# Editing a minibinder against a Maritalea 2'-5' RNA ligase family protein

The target was a 2'-5' RNA ligase family protein from Maritalea.

Target sequence: MGSAVSLVARNKSARAITHLWQEVSGFETSPSMPTLNYPPHFTFAMFEHVTGAQLKRQLNEVFKRTKPVRVTFDKIKFFDVEPMVVWAAPVQVPRLLALHHEIHGQVDAAKCRANYLPGKWHPHCTLATQIDPANREAVLRYINAEIGEFDVIFNSIEIIEFSPIEVIKQWRLDL

Starting binder: SDEETIKELRKILKEYPNLSKKEKMFYIDIMLDEQIFLEEEGKEPREEFRKIFSEFLKAFRELLKR

Computed backbone of the complex, before any changes:
Amino acid sequence: MGSAVSLVARNKSARAITHLWQEVSGFETSPSMPTLNYPPHFTFAMFEHVTGAQLKRQLNEVFKRTKPVRVTFDKIKFFDVEPMVVWAAPVQVPRLLALHHEIHGQVDAAKCRANYLPGKWHPHCTLATQIDPANREAVLRYINAEIGEFDVIFNSIEIIEFSPIEVIKQWRLDL
Amino acid sequence: SDEETIKELRKILKEYPNLSKKEKMFYIDIMLDEQIFLEEEGKEPREEFRKIFSEFLKAFRELLKR
């Protein structure tokens, strides 16, 4: 493994997602997302054989000038694996995709996992990972109900090294 | 490639029980990103990938029971 770049919501608007975490945890055998002590986030990129220090050097100037990203969510989706996984899908956000593209302009694409490359990346925000099979129909009814739109402001960019997981640098984004 | 991805995931799976809760969750997010990518590309996920994903999720379940 190597390192990752995450966009994180460290502000009150994150409550829209953490509220969903609490609601969907009622369908889980044990709460998953509420127990992690890490805020709602997107993973922009995953790099092989690139250290966090290298990413910090390559991305610092971009992230120093980056502004917060407002993201609208309007859909909840799922994968029917065992246990079932549930996530929130964003409305297409040009600003989010532009930032993602800018990151990849600074780092070696050959070292990035293919699903994070520009044009291949499909952002998501995980809601539940431990759906109890007994609650399958109940969670599907919940997902199919009209949830409405909500906005979250993502105001922190973080570089994470793996094995062990460590946030090695954070940029707090200001207007 | 799919084959390289599967090899890497199997390697991580061997070490997964020793990972922290946060580490385990980040690997679940990676697996979810891969699954979403395959669906958007119109590809059927390989049976082996589905099994590996389920194994990660079940290992996380065991951690949460503690």

All structures and binding effects here are predictions, not measurements, and may be mistaken.

## Round 1: E8Y

The E8Y change was predicted to hurt binding badly relative to the starting design, the first reference. In the binder's first helix, E8 sat near the target's E48. Tyrosine removed that pairing of like charges, yet the variant could not be placed reliably on the target, and the old contact did not explain why.

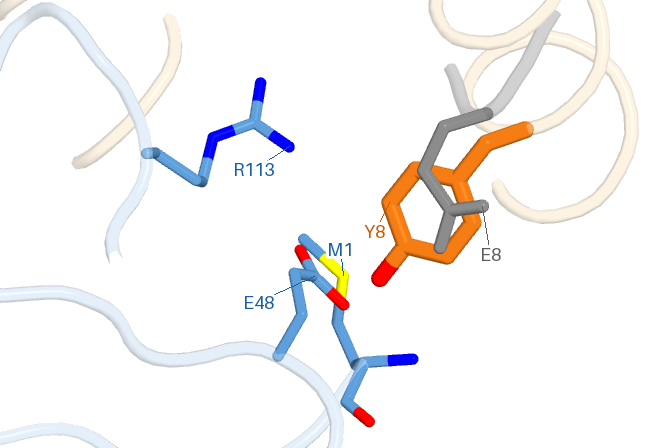
E8Y overlaid on the earlier pose, with the old side chain gray, the new one orange, and target residues M1, E48 and R113 blue. Each close-up shows one of several predicted models, with close polar atoms joined by dashes; the text counts only contacts that most of the models share.

## Round 2: M25I

For this binder, M25I was expected to hinder binding severely. M25, in helix 2, had rested against the target's M33 and L36, while the isoleucine variant found no dependable pose. A shorter, branched side chain may have been unable to follow the surface as flexible methionine did.

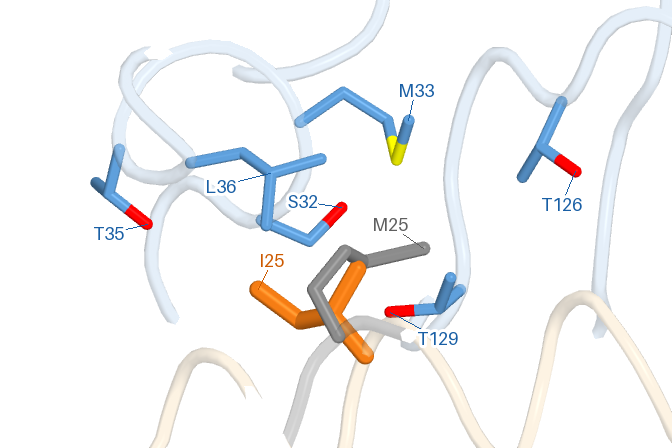
M25I beside target residues M33, L36, T126 and T129.

## Round 3: E23Y

E23Y gave what was likely a much poorer binder than the reference, according to the prediction. E23 in helix 2 had touched the target's P164 and I165 and hydrogen-bonded to the I165 backbone. The variant's placement was uncertain, perhaps because a bulky ring fitted poorly against this loop.

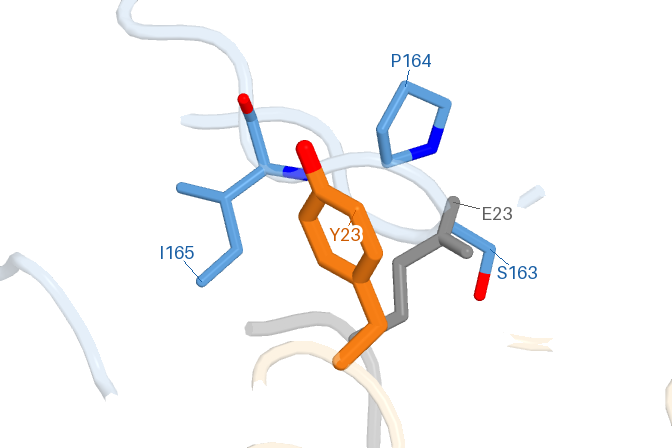
E23Y near target residues S163, P164 and I165.

## Round 4: S54N

In the presence of S54N, modelled binding appeared sharply diminished. S54 in helix 3 had made a hydrogen bond to the backbone of target E82. No trustworthy pose emerged with asparagine, which is also polar but may have had an unsuitable reach for that bond.

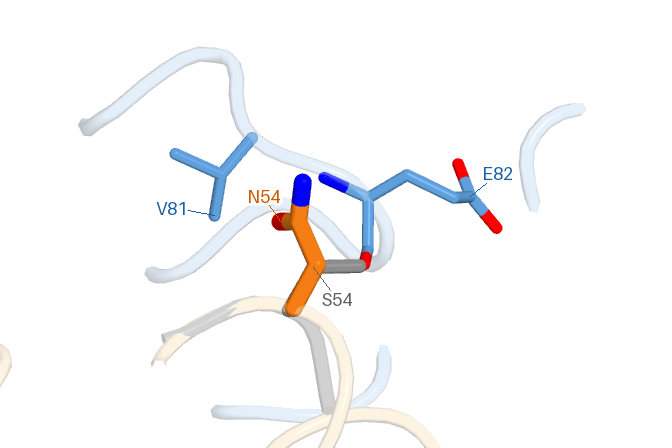
S54N overlaid on the earlier pose, next to target residues V81 and E82.

## Round 5: R61E

Next came R61E, and predicted affinity worsened. R61 in helix 3 had formed a salt bridge with target E82 and leaned on P83. Glutamate instead hydrogen-bonded to target T29 and touched Q130. Putting a negative charge near E82 probably cost more than these contacts returned.

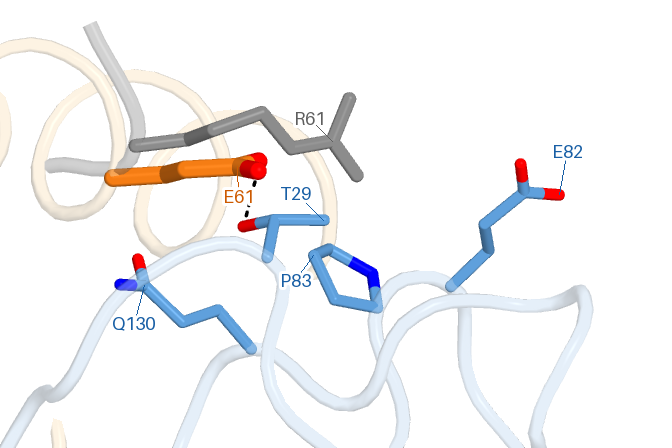
R61E among target residues T29, E82, P83 and Q130.

## Round 6: L64Q

The L64Q change did great harm to computed binding. Near the end of helix 3, L64 had lain against the target's S30, S32 and Q130, and the variant lacked a convincing pose. Although those neighbours are polar, leucine may have supplied nonpolar packing that glutamine could not.

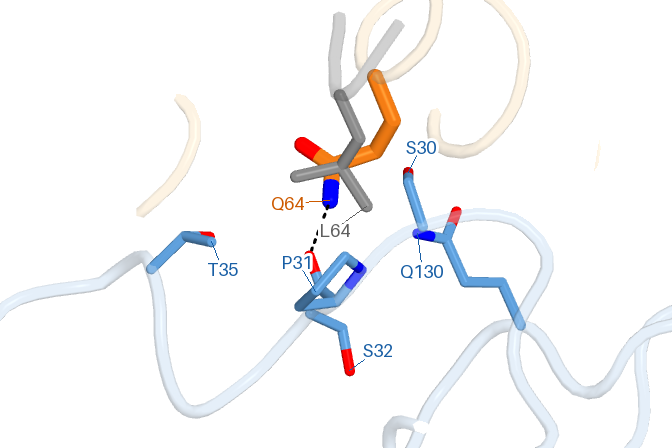
L64Q beside target residues S30, S32 and Q130.

## Round 7: Q35M

For this binder, Q35M was predicted to help binding greatly, and the variant became the reference. Both side chains at this helix 2 position met the target's F79. Methionine likely suited the aromatic ring better than a polar amide did. The gain came even though binder I28 and L57 lost touch with target T129, and binder L32 with target T126.

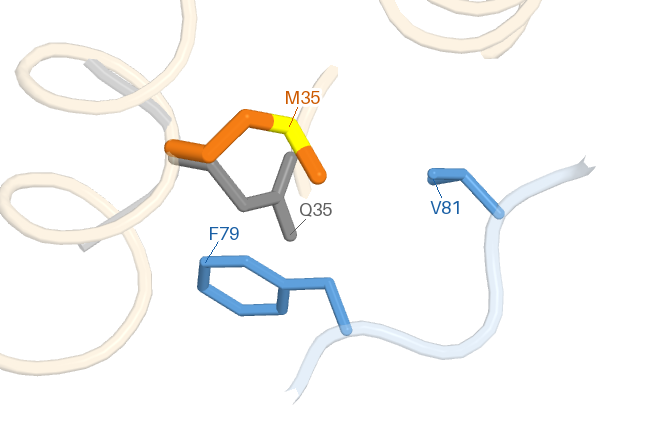
Q35M next to target residues F79 and V81.

## Round 8: Y27N

Y27N was modelled as a far poorer binder than the new reference. Y27 in helix 2 had only grazed target F162, and asparagine kept no consistent contact. Nearby contacts shifted too, with binder F26 leaving target I160. The ring may have helped seat the helix, since its direct contact seemed too slight to explain the loss.

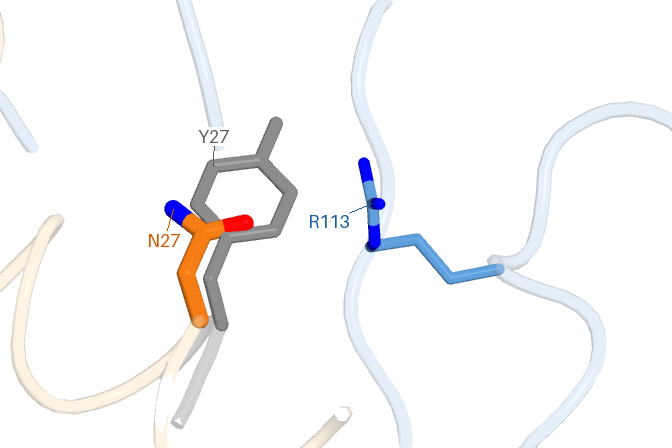
Y27N near target R113, with the old binder overlaid on the new pose.

## Round 9: F60H

With F60H present, predicted binding appeared much weaker. F60 in helix 3 had brushed the target's S32, T129 and Q130, whereas histidine brushed only Q130. Binder M25 also parted from target T129. These light contacts explained little, though a more polar ring may have unsettled the binder's own packing.

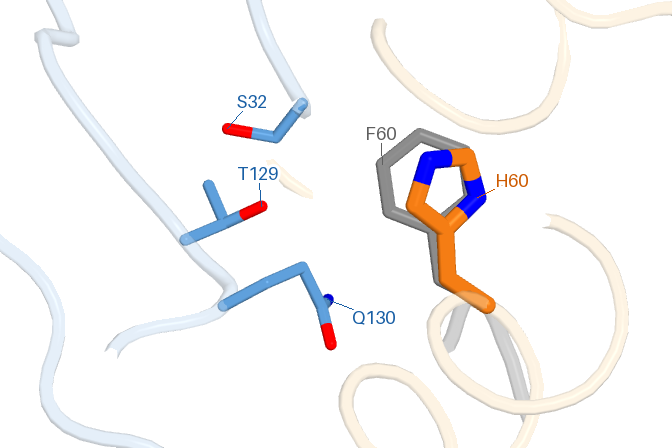
F60H beside target residues S32, T129 and Q130.

## Round 10: F26W

F26W followed, and computed affinity fell. F26 in helix 2 had nestled among the target's Y38, I160, F162 and I165. Tryptophan gave up Y38 and reached A4, T43 and M46, while binder D29 lost its hydrogen bond to target H41. The larger ring touched more of the target, but possibly at the price of crowding.

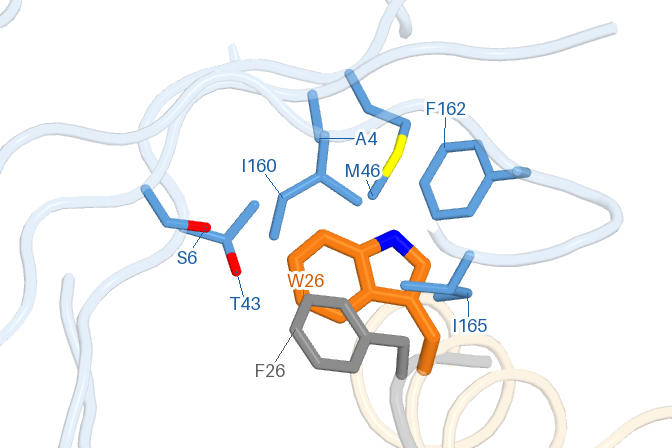
F26W among target residues A4, T43, M46, I160, F162 and I165.

## Round 11: R61E

The R61E change, now made on top of Q35M, was again predicted to hurt binding. The salt bridge to target E82 once more gave way to a hydrogen bond with T29, and binder E40 lost its salt bridge to target K77. The repeat supported the idea that negative charge was unwelcome here.

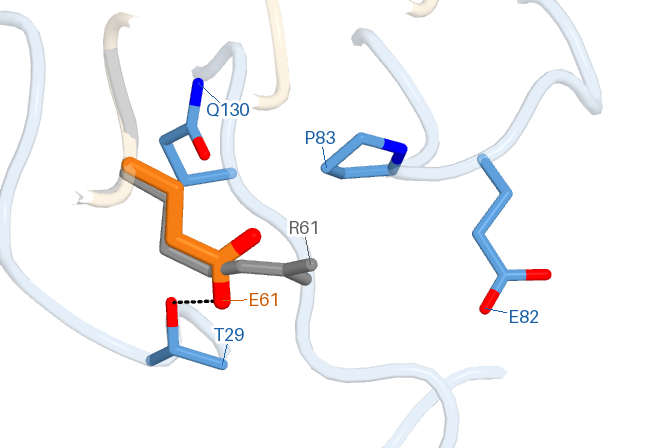
R61E with target residues T29, E82, P83 and Q130.

## Round 12: I30E/L32I

For this binder, I30E/L32I helped predicted binding, and both helix 2 edits joined the reference. I30 had contacted the target's M46 and F162, whereas glutamate lay against R113, N115 and Y116 and formed a salt bridge with R113. Binder I32 kept leucine's target partners F79, V85, W87 and H124, and added T126.

Charge pairing, a closer hydrophobic fit or both could have been responsible, as neither edit was tried alone. The design improved despite losing the bond from binder D29 to target H41, which suggested that this bond was dispensable.

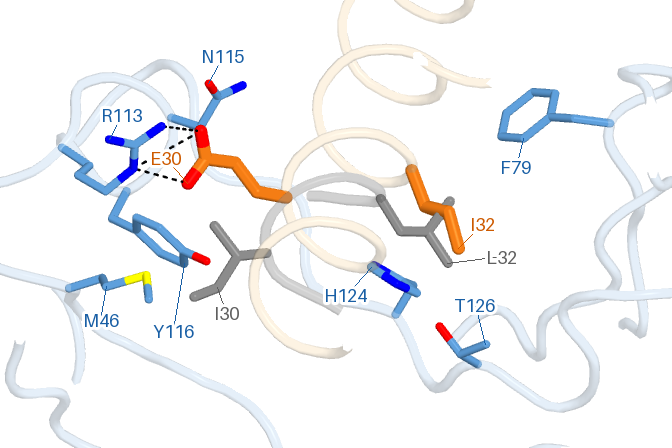
I30E/L32I with target residues M46, F79, R113, N115, Y116, H124 and T126.

## Round 13: S54T

S54T left the binder likely on par with the reference in predicted binding, and was not kept. Threonine preserved the hydrogen bond to the backbone of target E82. Set beside S54N, this suggested that the site suited a hydroxyl on a short side chain, with room for an extra methyl group.

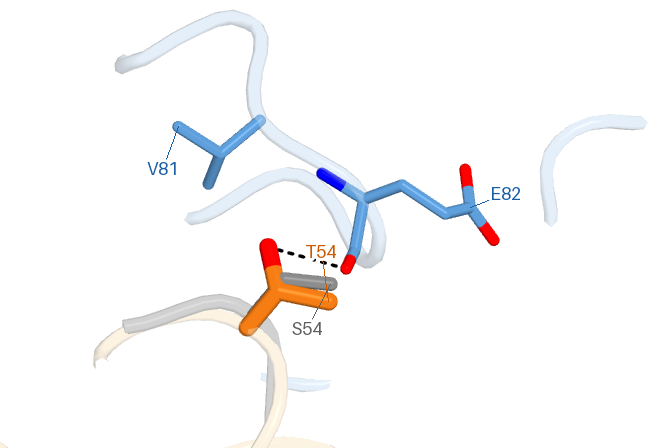
S54T next to target residues V81 and E82.

## Round 14: E34Y/I36F

In the presence of E34Y/I36F, modelled binding appeared greatly diminished. In helix 2, E34 had made a hydrogen bond to target N115 and a salt bridge with K120, while I36 fitted among the target's F79, W87, H122 and H124. The variant had no reliable placement. Lost charge pairing or crowding by phenylalanine was plausible, but the two could not be separated.

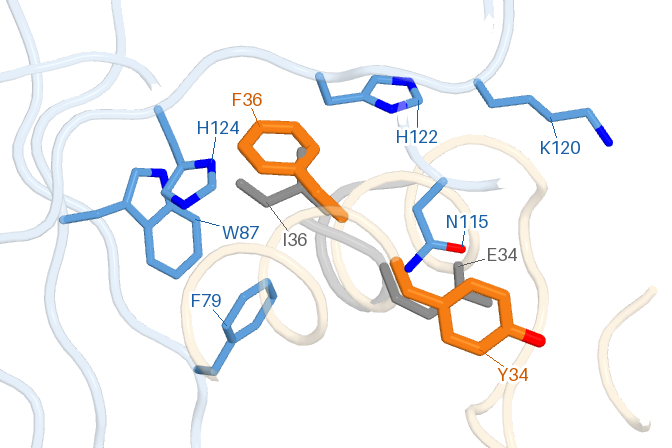
E34Y/I36F with target residues F79, W87, N115, K120, H122 and H124.

## Round 15: R61Q

With R61Q, predicted affinity was about maintained, and the reference stayed unchanged. By now R61 touched target Q130 without bridging to E82. Glutamine kept that contact and hydrogen-bonded to target T29, as glutamate had. This pointed to charge as glutamate's problem, although the surrounding design had changed in between.

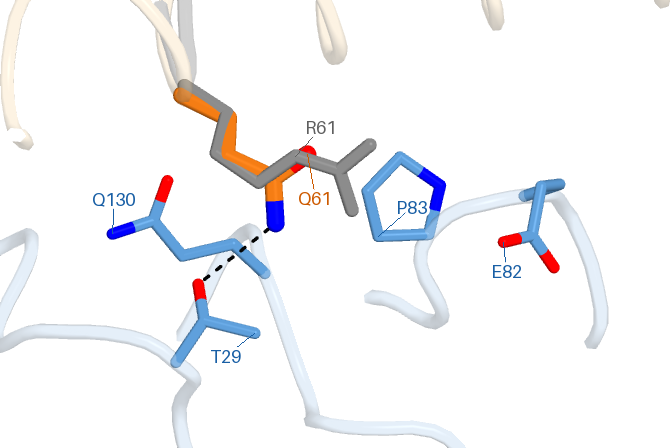
R61Q among target residues T29, E82, P83 and Q130.

## Round 16: K22M

The K22M change was predicted to help binding and was kept. Early in helix 2, K22 had lain against the target's Y38 and I165. Methionine retained both and added L36, probably matching this greasy patch better without lysine's charge. Binder E23 and F26 also gained contact with target I165, while binder K21 let go of target T35 and L36.

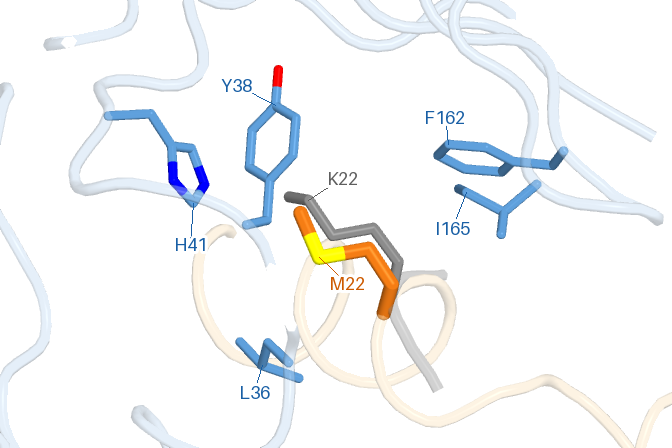
K22M beside target residues L36, Y38 and I165.

## The resulting design

The best design carried K22M/I30E/L32I/Q35M. It had a confidently modelled interface and was predicted to bind far better than the start.

Final binder: SDEETIKELRKILKEYPNLSKMEKMFYIDEMIDEMIFLEEEGKEPREEFRKIFSEFLKAFRELLKR

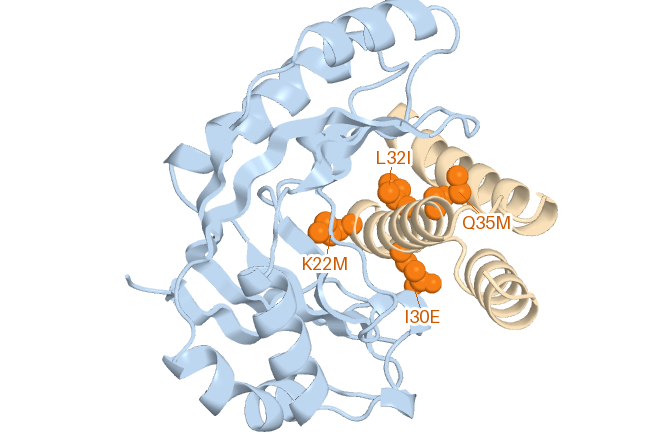
The whole final complex, with the target pale blue, the binder pale orange and the changed side chains as orange spheres.

## What this target wants from a binder

The predictions favored a second helix with two hydrophobic groups. Binder M22, M25 and F26 covered the target surface around L36, F162 and I165, while I32, M35 and I36 gathered around target F79. Both gains from single edits came from placing methionine where a polar or charged residue had met nonpolar surface. Between these groups, the favored design was acidic: binder D29 hydrogen-bonded to target H124 and T126, and binder E30 and E34 paired with target R113 and K120.

On helix 3, the predictions favored serine or threonine at 54, phenylalanine at 60, arginine or glutamine at 61 and leucine at 64. They argued against negative charge at 61, isoleucine at 25, larger aromatic side chains at 8, 23 and 26, and the aromatic pair at 34 and 36. They also disfavored the more polar replacements tried at 27, 60 and 64, even where the original residue made only faint contact with the target.